# Tuning a nanobody against an ABC transporter substrate-binding protein

The target, an amino acid ABC transporter substrate-binding protein from Rubellimicrobium (possibly one domain of it): MAGQGALAGLLAGLLALPASCDLPRDPHRTRDQTLGETLVVLVVAPELTADEDRTLRRLAERLEAELVLGPGDLHSAIDALRHGEVQAIAGAIPKDTPYLDEVAATNSIGREEFVILLRPGENAMLLAANRAVGDAEEERRQ

The starting nanobody: QVQLQESGGGLVQAGGSLRLSCAASGSITSLDTVGWYRQAPGKQREFVAISKGRPKNYAGSVKGRFTISRDNAKNTVYLQMNSLEPEDTAVYYCNVSNERGNYWGQGTQVTVSA

Folding the sequences together gives this model.
Amino acid sequence: MAGQGALAGLLAGLLALPASCDLPRDPHRTRDQTLGETLVVLVVAPELTADEDRTLRRLAERLEAELVLGPGDLHSAIDALRHGEVQAIAGAIPKDTPYLDEVAATNSIGREEFVILLRPGENAMLLAANRAVGDAEEERRQ
Amino acid sequence: QVQLQESGGGLVQAGGSLRLSCAASGSITSLDTVGWYRQAPGKQREFVAISKGRPKNYAGSVKGRFTISRDNAKNTVYLQMNSLEPEDTAVYYCNVSNERGNYWGQGTQVTVSA
Repeated sequence: MAGQGALAGLLAGLLALPASCDLPRDPHRTRDQTLGETLVVLVVAPELTADEDRTLRRLAERLEAELVLGPGDLHSAIDALRHGEVQAIAGAIPKDTPYLDEVAATNSIGREEFVILLRPGENAMLLAANRAVGDAEEERRQ
Repeated sequence: QVQLQESGGGLVQAGGSLRLSCAASGSITSLDTVGWYRQAPGKQREFVAISKGRPKNYAGSVKGRFTISRDNAKNTVYLQMNSLEPEDTAVYYCNVSNERGNYWGQGTQVTVSA
């Protein structure tokens, strides 16, 4: 009674939540695949601003991931991001970047209103990143 | 003085293998984040592999064929390239990032003939 009923209920709930649904959101499960792993970011400017750096560190903390920053060139970095080869692109990217047709972007970061670019259609990762934007803003005000 | 020196490039037939080496000078005392990048004629430089200790990440076009590694005792970064294809033809650059800076090598040419 208790053992099989409880296990069946838990398994049904878990199977209904993960990737078994025909939902268009999160086709690549980017957040789940990054949890406890690596957050690879291509930096397309000579350096990150303090606000950008805080945001990425807070995102890595939320994901329990190791933050890995490497240089990149924006056009080729977009291809890497779209294919899931890296998790984010940062580096003085304006919020009105023309790449918004191809990738997702965070809320504005800092007074410059820069954004971090993310793989498109990955809602859970975008939510985590936007919470990291808020965390970083709160840290800056202290 | 050269702070990163790549070697091991050359001409190889498709399907062949090459091993690139990148020797860091003693003034580069740590290999925190290491990477390989490549630039084909008329294209922007693209990431090939990035590693920070245990984590290793690869461009999709090279995953399963290339392996980044390092030997901290020799202050050297490697790229093992297997099953080479003509589209792998490029100048390959070593990159090292640490707390003191971001360093690039001068590049080594890899040419893969059909």

The site covers the target's strand residues Thr38, Val40, Leu42 and Glu66 through Pro71, with nearby loop and helix residues including Asp73, Ser76, Ala80, Glu85 and Val86. The nanobody starts out meeting it mainly through its framework and CDR2 loop. Numbering is sequential along each chain and follows no antibody scheme.

All structures and binding effects described here are computed, not measured. Each step applies a few swaps to the best nanobody so far, called the working design, and is compared with it.

## Step 1: Positions 55, 57 and 58

The CDR2 swaps p.Pro55Ala, p.Asn57Phe and p.Tyr58Asn are predicted to impair binding severely. Pro55 rests on target Thr38 and Glu66, whereas the smaller alanine only grazes Thr38. Phe57 extends the asparagine's contact with target Val40 to Thr38 and Val68, and position 58 stays marginal. The extra packing may not repay the loss of proline and of binder Arg45's backbone hydrogen bond to target Asp73. The starting design stays.

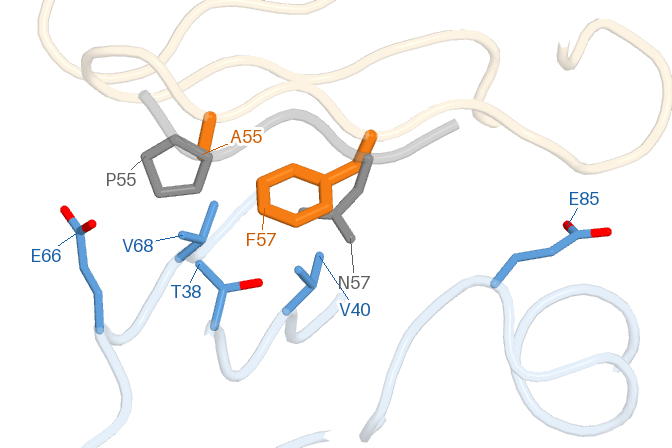
Swaps p.Asn57Phe and p.Pro55Ala near target Thr38, Val40 and Glu66, with old side chains gray, new ones orange and target residues blue. Only one of the repeated predictions is pictured each time, with dashes for its possible hydrogen bonds; the text follows the consensus of the predictions, so the two can differ.

## Step 2: Positions 33, 53 and 57

Together, p.Thr33Val in CDR1 and p.Gly53Arg and p.Asn57Pro in CDR2 are predicted to improve binding. Val33, like threonine, just brushes target Val68 and Leu69. Arg53 reaches target Glu66, where glycine made no lasting contact, and Pro57 keeps the packing on target Val40. Binder Pro55 leaves target Thr38, but Arg54 and Lys56 gain salt bridges to target Glu37. Proline may hold the loop with its positive charges facing this acidic patch. All three swaps enter the working design.

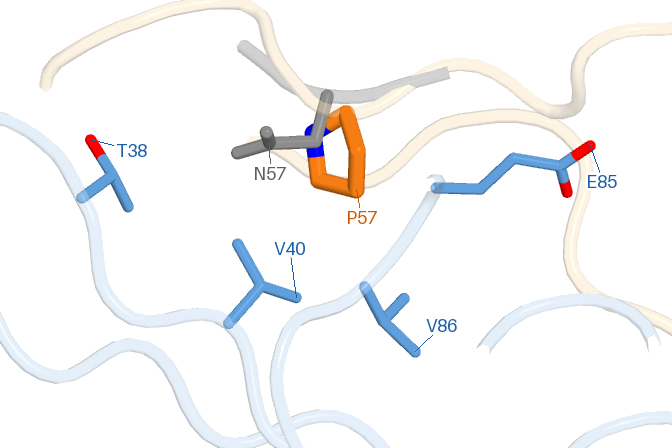
Swap p.Asn57Pro beside target Thr38, Val40 and Val86.

## Step 3: Positions 50, 54 and 57

Combining p.Ile50Leu, p.Arg54Leu and p.Pro57Leu in CDR2 is predicted to destabilize the complex greatly. No reliable pose emerges, so the new contacts are unknown. Beforehand, Ile50 skims target Leu42, Val68 and Gly70, Arg54 pairs with target Glu37, and Pro57 sits on target Val40. Altered loop shape is a possible cause, but no single swap can be blamed, and none is kept.

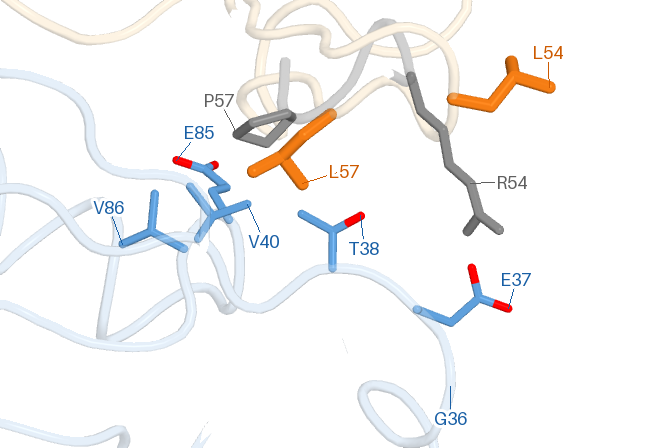
Swaps p.Pro57Leu and p.Arg54Leu with target Glu37, Thr38 and Val40.

## Step 4: Positions 52, 54 and 56

A large loss of binding is predicted for p.Lys52Asp, p.Arg54Ser and p.Lys56Thr in CDR2, and the variant cannot be placed with confidence. In the working design, Lys52 lies against target Glu66 and Val68 and hydrogen-bonds to the Leu67 backbone, while Arg54 and Lys56 pair with target Glu37. Removing three positive charges and adding a negative one probably suits these glutamates poorly. The swaps are dropped.

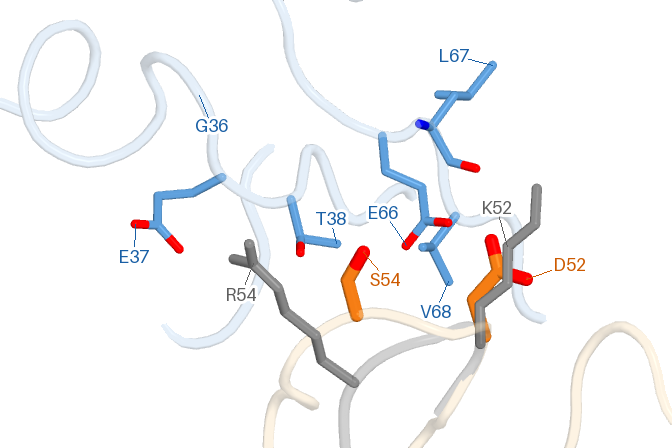
Swaps p.Lys52Asp and p.Arg54Ser, laid onto the earlier pose, near target Glu37, Glu66 and Leu67.

## Step 5: Positions 50, 52 and 102

Next, p.Ile50Glu and p.Lys52Tyr in CDR2, with p.Asn102Ser in CDR3, are predicted to impair binding sharply. The pose is again uncertain. Glu50 would bring a charge toward the greasy target residues Leu42 and Val68, and tyrosine may be unable to copy lysine's bond to the target backbone. Asn102 had only a faint contact with target Pro71 to lose. The working design stands.

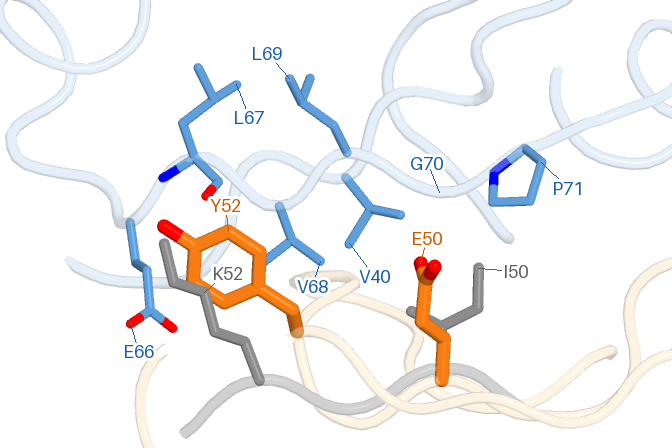
Swaps p.Lys52Tyr and p.Ile50Glu, laid onto the earlier pose, along target Glu66 through Pro71.

## Step 6: Positions 54 and 97

The pair p.Arg54Leu in CDR2 and p.Ser97Tyr in CDR3 is predicted to stabilize the complex. Ser97 scarcely reaches target Leu69, but tyrosine lies across Leu69, Gly70 and Pro71, and binder Asn102 now packs on that proline too. A flat ring plausibly suits the surface left open by glycine and proline.

Leu54 gives up the salt bridge to target Glu37 and only brushes Thr38. Binder Gln44 loses a hydrogen bond to the target's His75 backbone, and Arg53 stops packing on target Glu66, though it holds a salt bridge there. The contacts point to tyrosine as the likelier benefit, and both swaps carry forward.

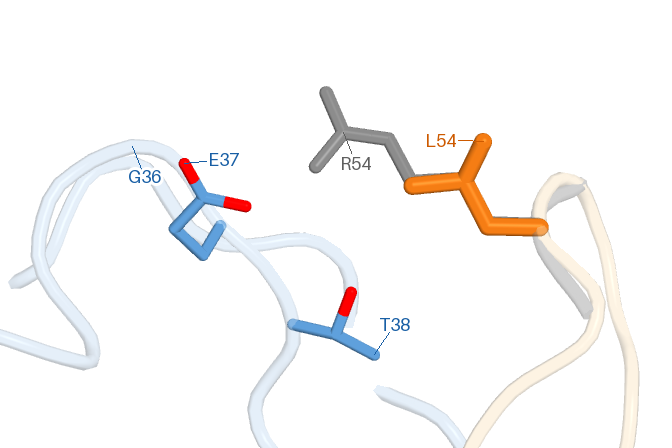
Swap p.Arg54Leu near target Gly36, Glu37 and Thr38.

## Step 7: Positions 57 and 95

With p.Pro57Asp in CDR2 and p.Asn95Asp in CDR3, the complex is predicted to be much less stable, and no dependable pose appears. The original residues rest on target Val40 and Pro71, respectively. Carboxylates are probably costly to bury against such nonpolar partners, especially on an acidic target. Neither swap is kept.

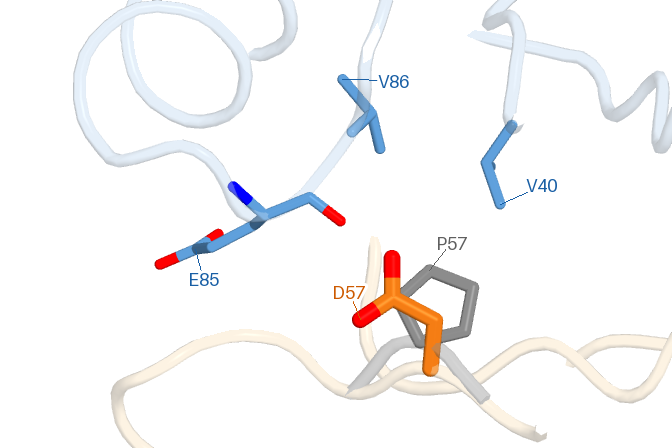
Swap p.Pro57Asp, laid onto the earlier pose, beside target Val40, Glu85 and Val86.

## Step 8: Positions 55, 97 and 102

Swapping in p.Pro55Ile in CDR2 and p.Tyr97Ser and p.Asn102Thr in CDR3 is predicted to impair binding heavily. Ile55 finds target Thr38 and Glu66, which proline no longer holds. However, Ser97 and Thr102 let go of the target's Leu69 to Pro71 stretch, and binder Lys56 loses its salt bridge to target Glu37. These losses seem to outweigh the gains, so the variant is set aside.

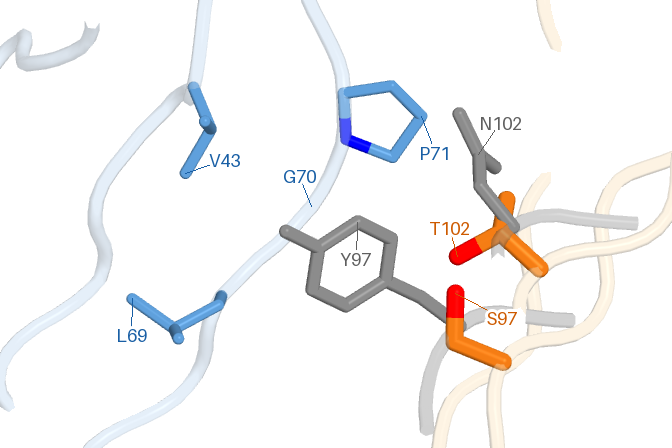
Swaps p.Tyr97Ser and p.Asn102Thr facing target Leu69, Gly70 and Pro71.

## Step 9: Positions 56, 57 and 58

Binding is predicted to suffer badly from p.Lys56Arg, p.Pro57Leu and p.Tyr58Asp in CDR2. The pose shifts: Arg56 keeps lysine's charge but not its salt bridge to target Glu37, Leu57 moves from target Val40 to Glu37, and Asp58 loses tyrosine's light touch on target Glu85. Binder Lys52, Arg53 and Gly60 also lose polar links. Charge alone appears insufficient when the loop sits differently. The working design is unchanged.

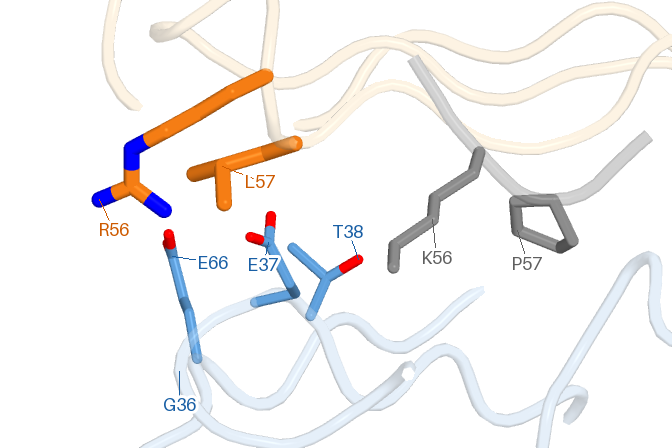
Swaps p.Pro57Leu and p.Lys56Arg, with the old binder laid onto the new pose, near target Glu37, Thr38 and Glu66.

## Step 10: Positions 56 and 58

The CDR2 pair p.Lys56Val and p.Tyr58Phe is predicted to impair binding. Short, neutral valine loses lysine's salt bridge to target Glu37 and its packing on Thr38, merely grazing Val40. Phe58 skims target Glu85 just as tyrosine does, which makes the missing lysine the likelier cause. Both swaps are dropped.

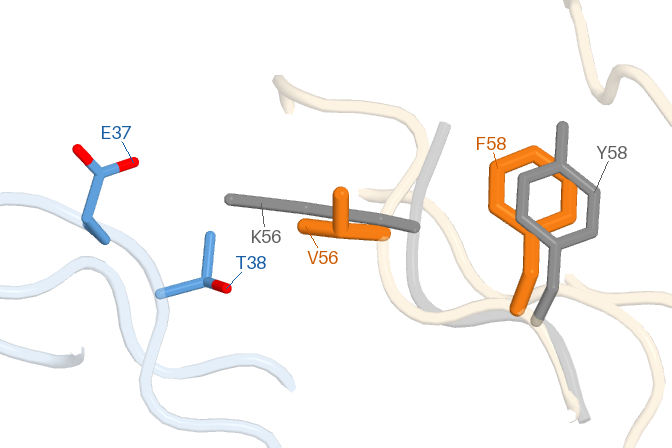
Swaps p.Lys56Val and p.Tyr58Phe, shown with target Glu37 and Thr38.

## Step 11: Positions 33 and 95

Strong destabilization of the complex is predicted for p.Val33Leu in CDR1 with p.Asn95Thr in CDR3. By now Val33 packs on target Val68, and Asn95 on target Pro71. Longer leucine or branched threonine might crowd these spots, but without a trustworthy pose that remains a guess. The working design stays.

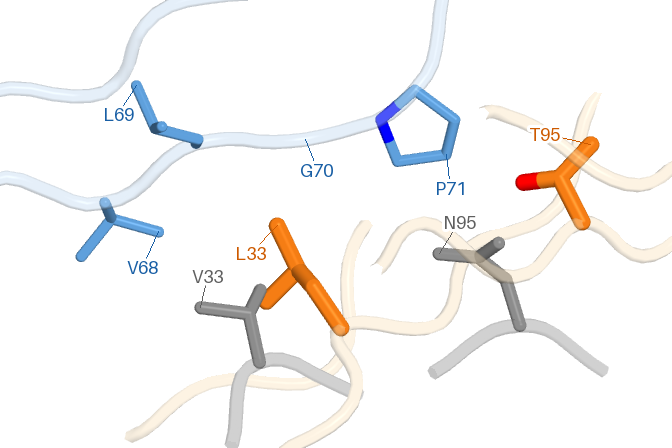
Swaps p.Val33Leu and p.Asn95Thr along target Val68 through Pro71.

## Step 12: Positions 54 and 57

In CDR2, p.Leu54Ser and p.Pro57Leu are predicted to impair binding greatly. Position 54 loses only a slight contact with target Thr38, and Leu57 still covers target Val40. Their neighbors rearrange, however: binder Lys52 gains a salt bridge to target Glu66 and Pro55 gains packing, while Arg53 and Lys56 lose their salt bridges. This suggests proline at 57 helps aim the loop. Neither swap is retained.

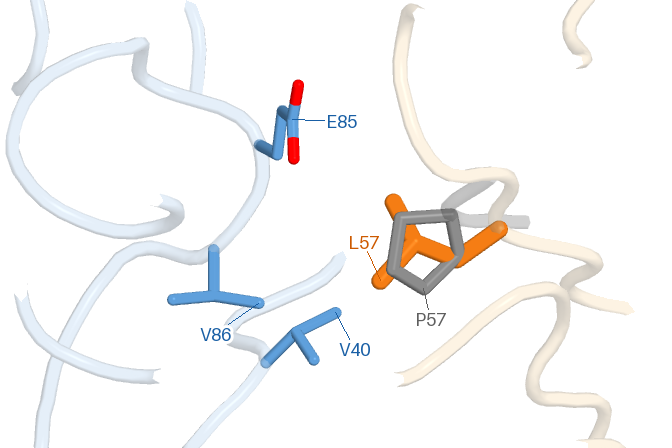
Swap p.Pro57Leu beside target Val40, Glu85 and Val86.

## Step 13: Positions 54, 95 and 102

Introducing p.Leu54Gly in CDR2 with p.Asn95Lys and p.Asn102Arg in CDR3 is predicted to destabilize the complex severely, leaving no credible pose. Both asparagines pack on target Pro71, where long, charged replacements may not fit. Glycine could also loosen CDR2, although Leu54 itself hardly meets the target. The variant is discarded.

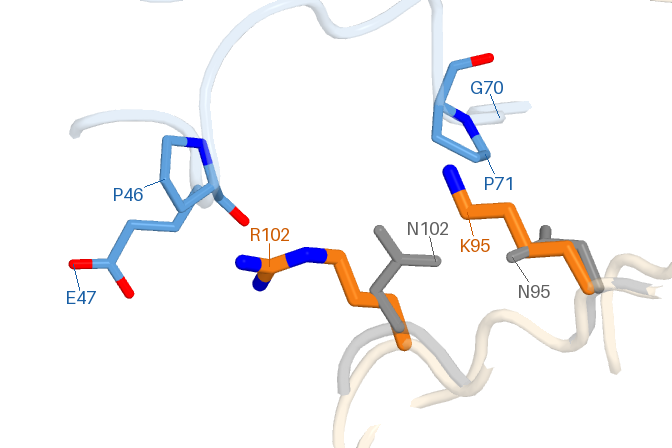
Swaps p.Asn95Lys and p.Asn102Arg, laid onto the earlier pose, near target Glu47, Gly70 and Pro71.

## Step 14: Positions 53, 57 and 97

A steep fall in binding is predicted for p.Arg53Ile and p.Pro57Tyr in CDR2 plus p.Tyr97Gly in CDR3. The new pose is unresolved, but the swaps remove the charge paired with target Glu66, the proline on target Val40 and the ring over target Leu69 to Pro71. Any of these could matter, and none of the swaps is kept.

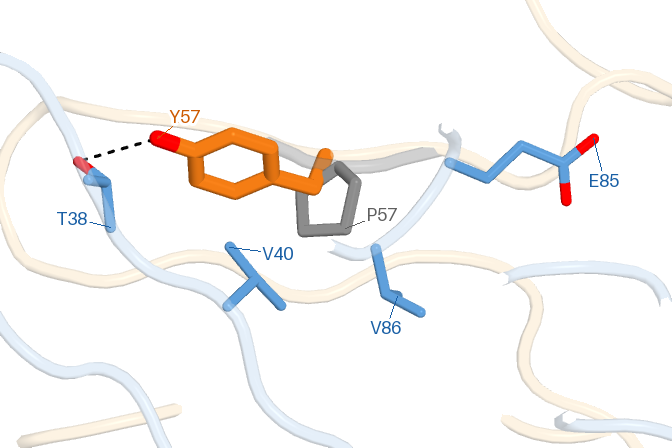
Swap p.Pro57Tyr near target Thr38, Val40 and Val86.

## Step 15: Positions 57, 58 and 59

The CDR2 swaps p.Pro57Leu, p.Tyr58His and p.Ala59Arg are predicted to impair binding. Leu57 stays on target Val40, and His58 drifts from target Glu85. Where alanine only grazes Glu85, Arg59 forms salt bridges with it and target Asp79 and packs on Ala80. Other polar links appear too, but binder Phe47 loses its packing on target Glu85, and Lys52 replaces Arg53 in the salt bridge to target Glu66. The contacts do not clearly explain the decline. The working design remains.

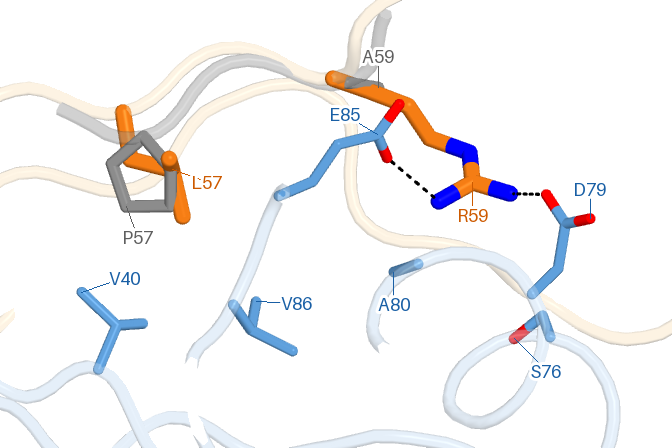
Swaps p.Pro57Leu and p.Ala59Arg with target Val40, Asp79, Ala80 and Glu85.

## Step 16: Positions 53 and 58

Together, p.Arg53Leu and p.Tyr58Met in CDR2 are predicted to destabilize the complex substantially. Leu53 packs on target Glu66 but cannot form arginine's salt bridge, and binder Lys52 loses its hydrogen bond to the target's Leu67 backbone. Met58 is as peripheral as tyrosine, so the lost polar links are the likelier explanation. Both swaps are dropped.

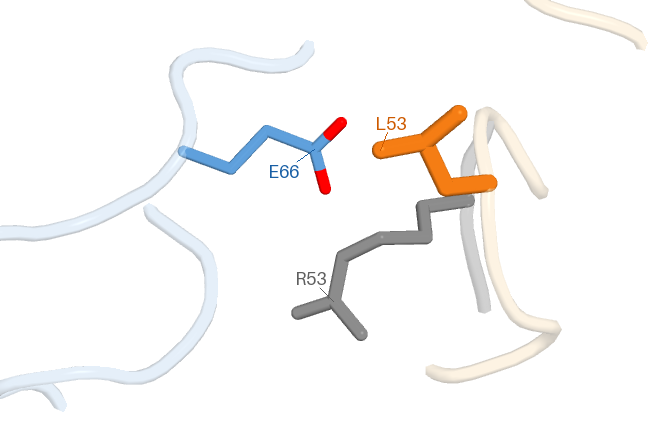
Swap p.Arg53Leu beside target Glu66.

## What this target wants

The best design comes from step 6 and carries p.Thr33Val, p.Gly53Arg, p.Arg54Leu, p.Asn57Pro and p.Ser97Tyr. It is predicted to bind far better than the start, with a confidently modelled interface.

Its sequence: QVQLQESGGGLVQAGGSLRLSCAASGSITSLDVVGWYRQAPGKQREFVAISKRLPKPYAGSVKGRFTISRDNAKNTVYLQMNSLEPEDTAVYYCNVYNERGNYWGQGTQVTVSA

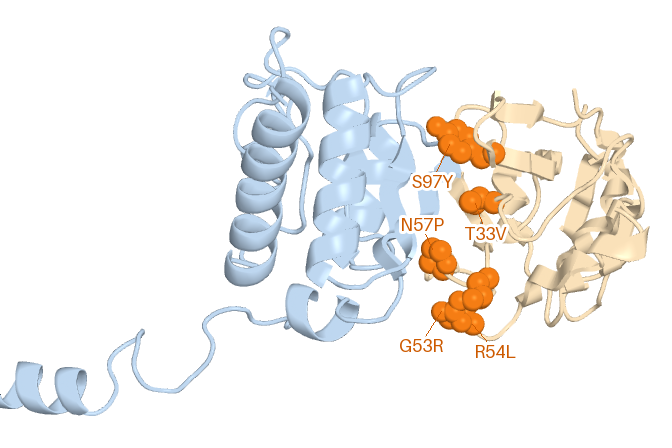
The final complex, with the target pale blue, the binder pale orange and side chains that differ from the start as orange spheres.

The predictions favor long, positive side chains along the target's acidic edge: binder Lys52 at target Glu66 and the Leu67 backbone, Arg53 at Glu66, and Lys56 at Glu37. Position 54 can do without its charge.

On the nonpolar strands, they favor compact binder residues, with Val33 on target Val68 and Pro57 on target Val40. Around target Pro71, they favor the binder's Tyr97 ring and neutral Asn95 and Asn102, alongside framework Tyr37 and Trp104. Binder Gln44, Arg45, Phe47 and Gly60, never varied here, hold target Asp73, Ser76, Ala80, Glu85 and Val86.

The predictions argue against acidic swaps in this interface, losing the positive charge at binder positions 52, 53 or 56, replacing Pro57, shrinking Tyr97, or placing charges against target Pro71. Because every step combines swaps, each of these single-position preferences remains an inference.